Review of an antibody Fv designed against a bacterial DUF433 protein

Target, a DUF433 domain-containing protein or one domain of it: MGQVTRITVDPNMCGGRPCIRGLRVRVKDVLEMLASGMTREEILKDFPYLETEDITATLEYAAMQVDHPILQAA

Starting Fv, heavy-chain and light-chain variable domains: VH: QVQLQQSGAELVKPGASVKLSCTPSGFDVIDLYIQWVKQRPEQGLEWIGRIEAEYDFSKYDPKFQGKATITADTSSNTAYLQLSSLTSEDTAVYYCASPSDDYIGIFIFEYWGQGTTVTVSS VL: DIEMTQSPSSLGVSVGEKVTMSCKSSQNLGQNVFSSKLLAWYQQKPGQSPKLLIYWASTRESGVPDRFTGTGSGTDFTLTISSVKAEDLAVYYCQQRIRSPITFGAGTKLELK

Modelled complex:
């Protein structure tokens, strides 16, 4: 929960899709890289303006999105 | 939709340098991931690298380190590929490419420039 | 680096024939629910720039005819043209998008007779 504030939505960026800290990197892009087997270190080497906490934020965001309808029970 | 206009053909001598340009229309270069791809005659496609002008960041295939320099100039809205110490192995068509603005993937090259032919001859 | 191996290197075909071509990666491009998402196909006609044909292994780019079908997952991918037209004379390249450096296959050249 602590890192999801790093996720931004701007209708004029990334097609209005969730992105990281106003950067042109989508949450989906990071999740696809992780799912393909890239390590956090490999991702940060390819996108050095990202931070380890950004990667954590994408995972937290994804977890919240798949927990329907109970995401808001807490 | 992104359209990428590249500079004209270059005929250069070994040992010289050349600087190729790629100008997007309809979008600012600062908002794009501009990729560069090399294609030697009768050969396949080789990724050289990319620039992310907003972050002043370039990433290269290691085999092009020292050969290629990718830059962008936001005032002219243009990305550049500079090739140094030219040899016959640098004779190729050089393409710039960009991912879609509808976000199908930052490594999927939806838009391509027309290519710039560089010919290195003595 | 992930190597992409395409076969055959060239094909001679007649209009109306069904064509298949193969692309194999040196590493698994995915085995999860997104296993088909990590590969793209490009078409390059003589004298032209490459054109995106298929992305996410099986999704056609806008304007691409439905005779082009991408399939596969993991290490093995296939591009199929169900009924070849004269305008399909081109070299077809596959591309992996997992890791830098981005790599392409050597291409399959389609020649019409």
């Amino acid at each position: 929960m602590g890192q999801v504030t790093r996720i931004t939505v701007d209708p004029n960026m990334c097609g209005g899709r969730p992105c990281i800290r106003g950067l042109r990197v989508r949450v989906k892009d990071v999740l696809e890289m992780l799912a393909s087997g890239m390590t956090r270190e490999e991702i940060l080497k390819d996108f050095p303006y990202l931070e380890t906490e950004d990667i954590t934020a994408t995972l937290e965001y994804a977890a919240m999105q798949v927990d329907h309808p109970i995401l808001q029970a807490a | 939709q992104v359209q990428l206009q590249q500079s004209g053909a270059e005929l250069v001598k070994p040992g010289a340098s050349v600087k190729l340009s790629c100008t997007p229309s309809g979008f600012d270069v600062i908002d794009l991931y501009i990729q560069w791809v090399k294609q030697r005659p009768e050969q396949g496609l080789e990724w050289i690298g990319r620039i992310e002008a907003e972050y002043d960041f370039s990433k290269y295939d290691p085999k092009f380190q020292g050969k290629a320099t990718i830059t962008a100039d936001t005032s002219s809205n243009t990305a550049y590929l500079q090739l140094s110490s030219l040899t016959s192995e640098d004779t190729a068509v050089y393409y710039c490419a960009s991912p879609s603005d509808d976000y199908i993937g930052i490594f999927i090259f939806e838009y391509w420039g027309q290519g710039t032919t560089v010919t290195v001859s003595s | 680096d992930i190597e992409m191996t395409q076969s055959p290197s060239s094909l001679g075909v007649s209009v109306g024939e069904k064509v298949t071509m193969s692309c194999k990666s040196s590493q698994n491009l995915g085995q999860n629910v997104f296993s088909s998402k990590l590969l793209a196909w490009y078409q390059q006609k003589p004298g032209q720039s490459p054109k995106l044909l298929i992305y996410w292994a099986s999704t056609r780019e806008s304007g691409v005819p439905d005779r082009f079908t991408g399939t596969g997952s993991g290490t093995d991918f296939t591009l199929t043209i169900s009924s070849v037209k004269a305008e399909d004379l081109a070299v077809y390249y596959c591309q992996q998008r997992i890791r830098s450096p981005i790599t392409f296959g050597a291409g399959t050249k389609l020649e019409l007779k």

The site on the target combined helical residues, including D29, E32, M33, S36, E42 and D46, with loop residues around M13–R17, G22–R26, G37–M38 and F47–Y49. Residues are numbered sequentially along each chain, not by an antibody convention. All structures and binding outcomes here were computed, not measured. Each variant was built on the baseline, the best design up to that point, and compared with it.

Variant 1. Predicted affinity with light-chain L38K was essentially unaltered. In CDR-L1, leucine had only grazed target S36, whereas lysine lay against target E32 and formed a salt bridge with it. Other contacts appeared, including a salt bridge from heavy-chain E54 to target R24, but hydrogen bonds were lost from heavy-chain Y33 to target Y49 and from light-chain R99 to the backbone of target G37. Gains and losses may have cancelled, and the baseline stayed.

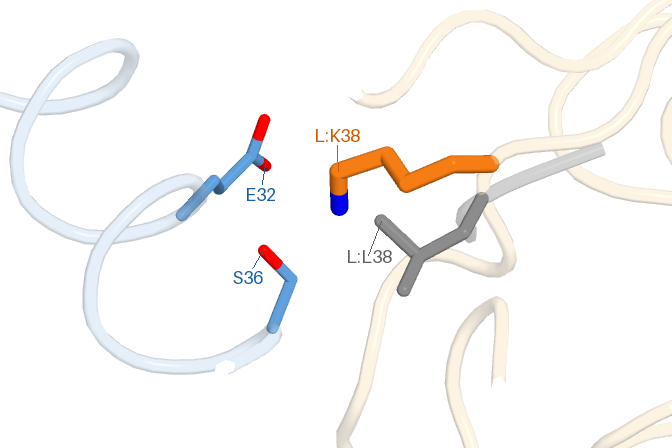
Light-chain L38K near target E32 and S36, with the old side chain in gray, the new one in orange and target residues in blue. Only one of the repeated predictions is pictured each time, with dashes for its possible hydrogen bonds; only those that persist from model to model count as bonds in the text.

Variant 2. After heavy-chain D102P, the binder was expected to bind about as before. This CDR-H3 aspartate had no persistent target contact, so there was apparently little to lose. Proline rested against target C14, and its backbone hydrogen-bonded to target R26. Elsewhere, heavy-chain E54 paired with target R24 and light-chain S36 hydrogen-bonded to target E32. The added contacts brought no clear advantage, and proline was not adopted.

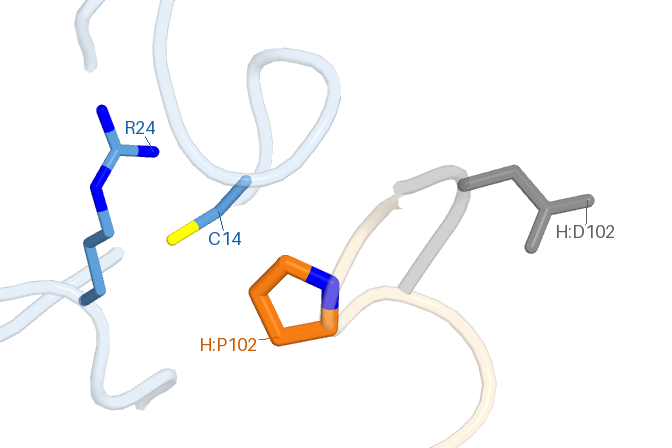
Heavy-chain D102P near target C14 and R24, with the old binder superimposed on the new pose.

Variant 3. Light-chain Q31G made the binder a stronger predicted partner for the target. Neither glutamine nor glycine held a lasting target contact from this CDR-L1 position. The differences lay elsewhere: heavy-chain F57 gained packing against target Y49 and heavy-chain I106 against target D29, while heavy-chain Y33 lost its hydrogen bond to target Y49. Glycine permits backbone angles that other residues disfavor, so the loop may have let the Fv settle differently. Q31G entered the baseline.

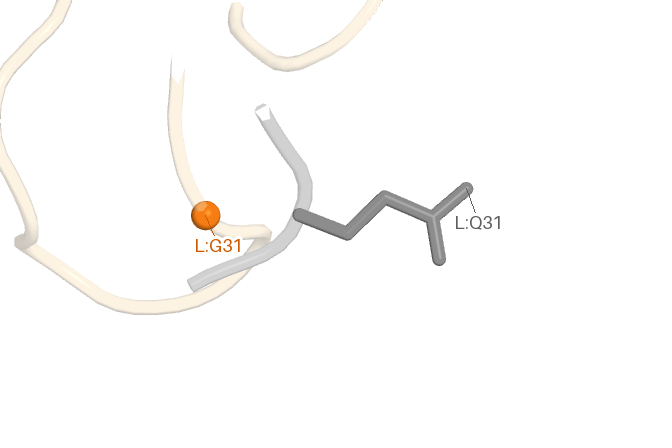
Light-chain Q31G, with no target residue close enough to be drawn.

Variant 4. Modelled affinity with light-chain S100D was severely compromised. The CDR-L3 serine had sat at the edge of contact with target D46, and with aspartate the complex could not be modelled reliably. Repulsion between neighboring carboxylates was a plausible cause, though there was no dependable structure to confirm it. Serine was retained.

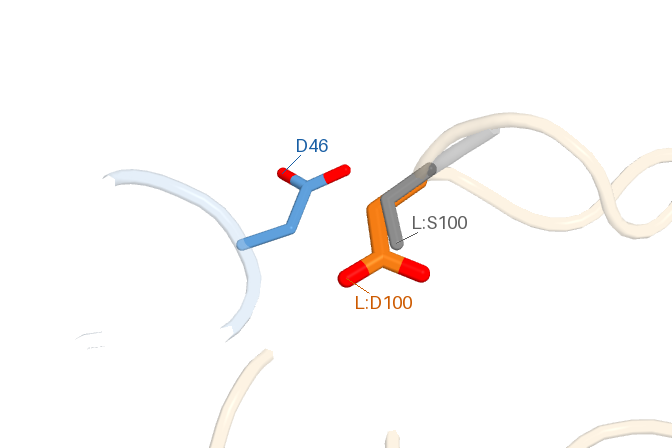
Light-chain S100D and target D46.

Variant 5. After light-chain R99E, the binder was predicted to bind far more loosely. This CDR-L3 arginine had formed a salt bridge with target E42, leaned on target M38 and hydrogen-bonded to the backbone of target G37. The variant yielded no trustworthy binding arrangement. Glutamate cannot donate that hydrogen bond and would face a like charge at target E42, which probably contributed. Arginine stayed.

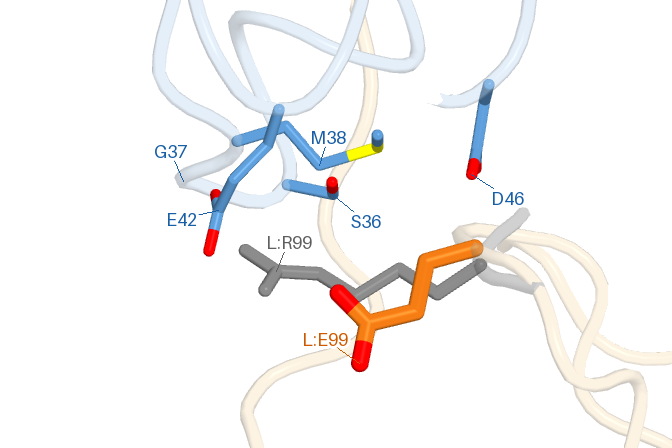
Light-chain R99E near target G37, M38 and E42, with the variant superimposed on the earlier design's pose.

Variant 6. Heavy-chain Y55N strengthened computed binding relative to the baseline. In CDR-H2, tyrosine had packed against target L23 and Y49 and hydrogen-bonded to the backbone of target R24. Asparagine kept only the packing with target L23, so the contacts did not explain the gain. A smaller neutral side chain may simply have been easier to accommodate. Y55N was carried forward.

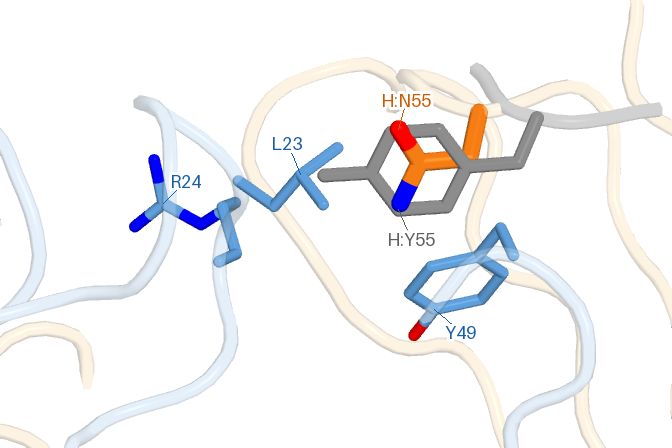
Heavy-chain Y55N beside target L23, R24 and Y49.

Variant 7. Predicted affinity with light-chain R97Y was reduced. The CDR-L3 arginine had made a salt bridge with target E32, while tyrosine found no stable partner. This acidic face of the helix appeared to suit a long, positive side chain better than a neutral ring. The baseline was unchanged.

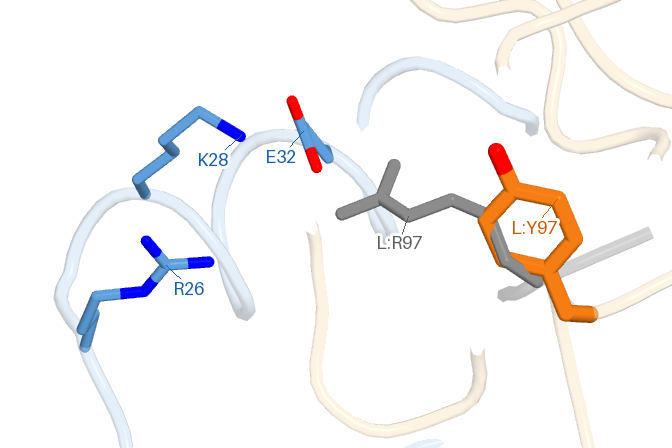
Light-chain R97Y near target R26, K28 and E32.

Variant 8. After heavy-chain E54F, the binder was expected to bind much more tightly. The CDR-H2 glutamate had rested against target R24 without a salt bridge in this baseline. Phenylalanine kept that packing and also reached target M13. An aromatic face can lie against an arginine and bury a methionine, which probably served this spot better than an unpaired charge. E54F joined the baseline.

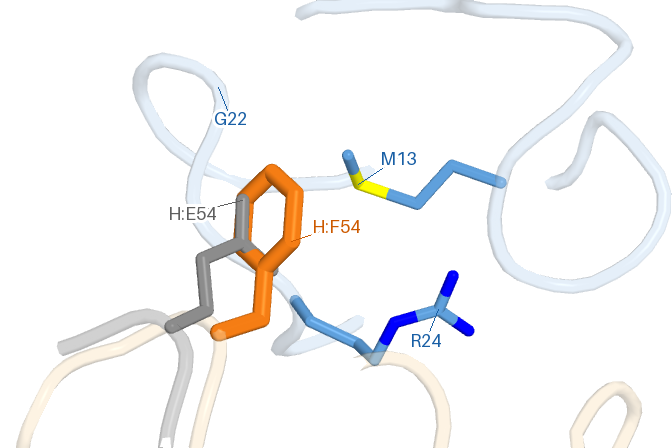
Heavy-chain E54F beside target M13, G22 and R24.

Variant 9. Heavy-chain N55E left the binder far weaker in the prediction. In the baseline containing heavy-chain F54, asparagine had become well connected, packing against target L23, R24 and Y49 and hydrogen-bonding to target Y49 and the R24 backbone. Glutamate lost the R24 packing and the Y49 hydrogen bond. More distant contacts also went, including heavy-chain I106 with target D29 and light-chain I98 with target E32, although light-chain S100 gained a backbone hydrogen bond to target D46. A longer, charged side chain seemed to fit poorly here, and asparagine was kept.

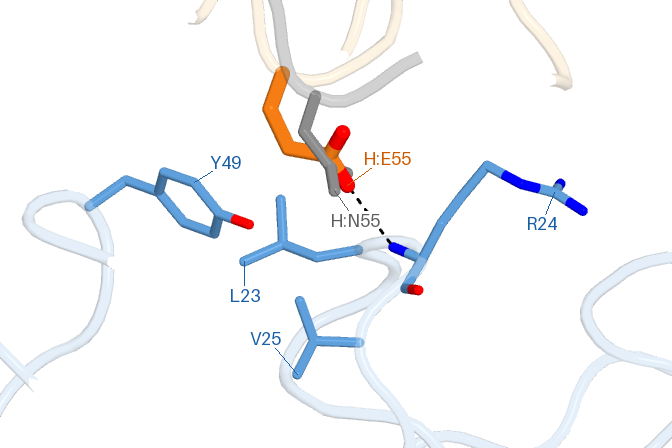
Heavy-chain N55E among target L23, R24, V25 and Y49.

Variant 10. Computed affinity with light-chain I98Y fell sharply. The CDR-L3 isoleucine had nestled against E32, M33 and S36 on the target helix, whereas tyrosine touched target M38 instead. The salt bridge from light-chain R97 to target E32 disappeared, as did the packing of heavy-chain R50 against target F47 and heavy-chain I106 against target D29. The ring was probably too large for the isoleucine's place and shifted the Fv. The replacement was dropped.

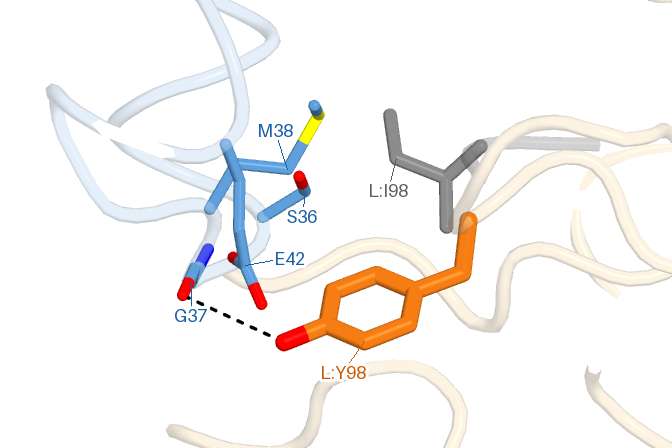
Light-chain I98Y near target S36, G37, M38 and E42, with the old binder superimposed on the new pose.

Variant 11. After heavy-chain D102P, now made on the updated baseline, the binder was predicted to bind more loosely. By this stage the aspartate packed against target C14 and G15 and formed a salt bridge with target R17. Proline maintained no target contact. The replacement that had been neutral in variant 2 evidently now removed something useful, showing how a result can depend on the rest of the design. Aspartate remained.

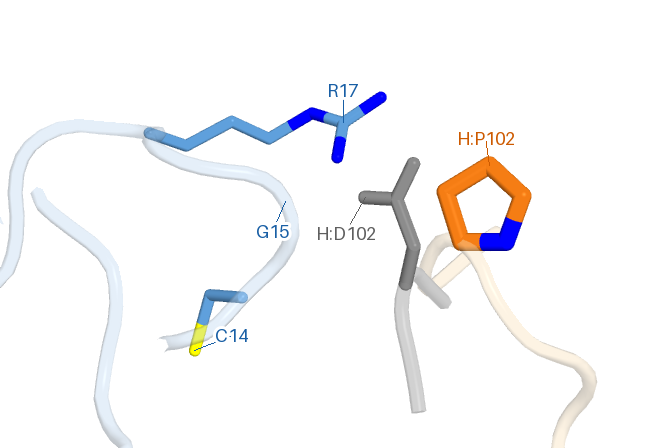
Heavy-chain D102P near target C14, G15 and R17.

Variant 12. Heavy-chain I106R greatly weakened modelled binding relative to the baseline. This CDR-H3 isoleucine had packed against target D29 and F47. Arginine held neither, and formed no salt bridge despite the nearby aspartate. Heavy-chain R50 also lost its hold on target D46 and F47, and heavy-chain N55 its hydrogen bond to target Y49. The position seemed to need compact hydrophobic bulk, so isoleucine stayed.

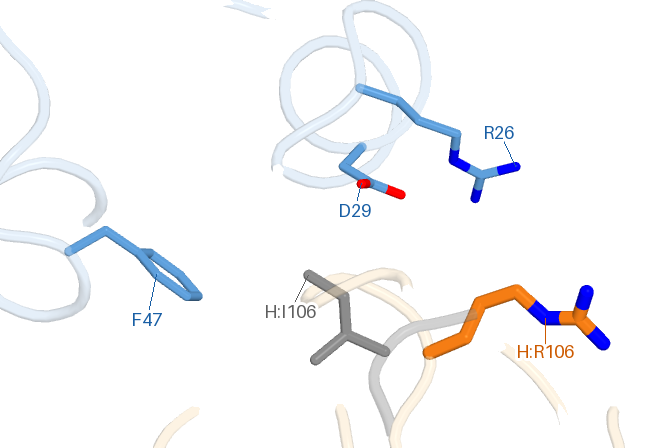
Heavy-chain I106R near target R26, D29 and F47.

Variant 13. Predicted affinity with heavy-chain F54M was heavily compromised. Methionine packed against target M13 and R24 just as phenylalanine had, so the identity of the partners did not account for the loss. Taken with the earlier glutamate, the result suggested that a flat, rigid ring mattered beyond hydrophobicity alone. Phenylalanine was retained.

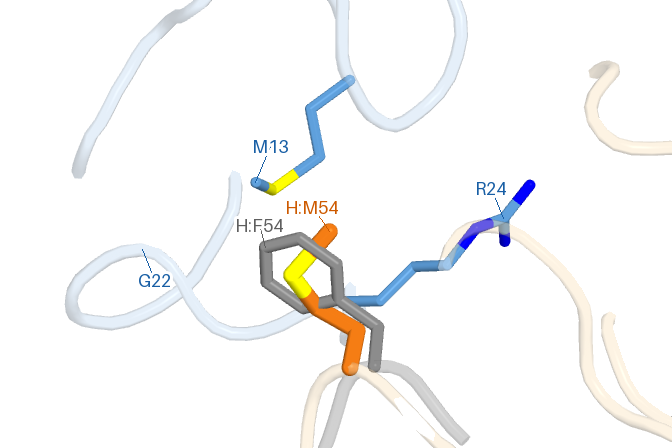
Heavy-chain F54M beside target M13, G22 and R24.

Variant 14. After heavy-chain F57W, the binder was expected to bind much more loosely. Tryptophan preserved this CDR-H2 position's packing against target P48 and Y49. However, packing was lost between heavy-chain D31 and target R24, heavy-chain R50 and target F47, and heavy-chain I106 and target D29. The larger ring may have kept its own partners by pushing the surrounding loops away. It was not adopted.

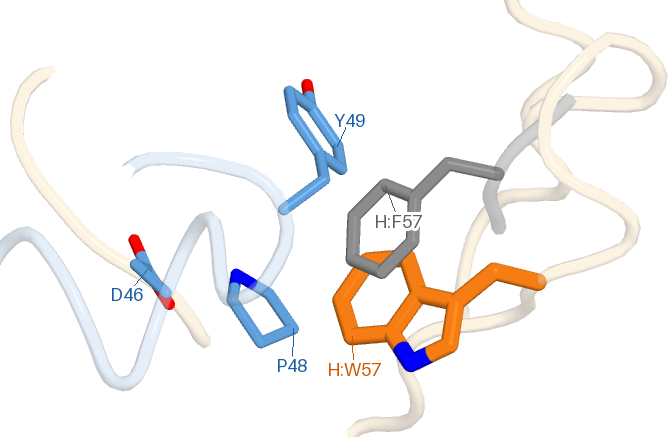
Heavy-chain F57W near target D46, P48 and Y49.

Variant 15. Heavy-chain R50Y made the binder a far poorer predicted partner for the target. The CDR-H2 arginine had hydrogen-bonded to the backbone of target D46 and lain against target F47. With tyrosine, no credible bound structure emerged. The stiff ring presumably could not reproduce arginine's combination of reach and hydrogen-bond donation, and arginine was kept.

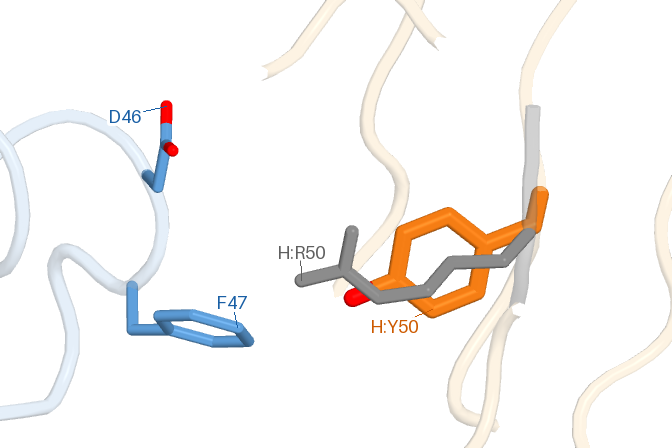
Heavy-chain R50Y near target D46 and F47.

The best design overall was variant 8, carrying light-chain Q31G and heavy-chain E54F/Y55N. It was predicted to bind far better than the starting Fv, although its modelled interface was only moderately confident.

Final Fv: VH: QVQLQQSGAELVKPGASVKLSCTPSGFDVIDLYIQWVKQRPEQGLEWIGRIEAFNDFSKYDPKFQGKATITADTSSNTAYLQLSSLTSEDTAVYYCASPSDDYIGIFIFEYWGQGTTVTVSS VL: DIEMTQSPSSLGVSVGEKVTMSCKSSQNLGGNVFSSKLLAWYQQKPGQSPKLLIYWASTRESGVPDRFTGTGSGTDFTLTISSVKAEDLAVYYCQQRIRSPITFGAGTKLELK

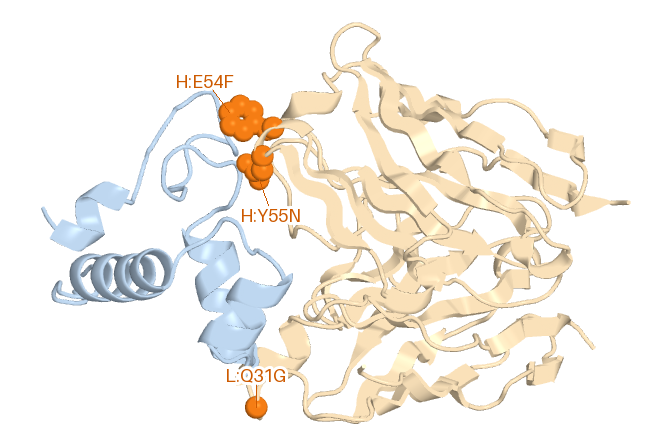
The whole final complex, with the target in pale blue, the binder in pale orange and side chains that differ from the start as orange spheres.

For this target, the predictions favored closely fitted packing supported by well-placed charges. On the heavy chain, they favored phenylalanine at 54 against target M13 and R24, small neutral asparagine at 55 beside target L23 and Y49, and phenylalanine at 57 against target P48 and Y49. They also favored heavy-chain R50 at target D46 and F47, I106 against target D29 and F47, and D102 once it could reach target R17. Heavy-chain D31, Y33, E52 and Y103 also contacted target R24, R26 or Y49, but were never varied. On the light chain, the predictions favored R97 and R99 opposite target E32 and E42, compact I98 against the helix, and glycine at 31, apparently for an indirect reason.

They disfavored acidic side chains at light-chain 99 and 100 or heavy-chain 55, larger rings at light-chain 98 or heavy-chain 57, and tyrosine in place of heavy-chain R50 or light-chain R97. Methionine at heavy-chain 54 and arginine at heavy-chain 106 also fared badly. Added contacts alone did not reliably raise predicted affinity, and a replacement had to be judged by what happened across the whole interface.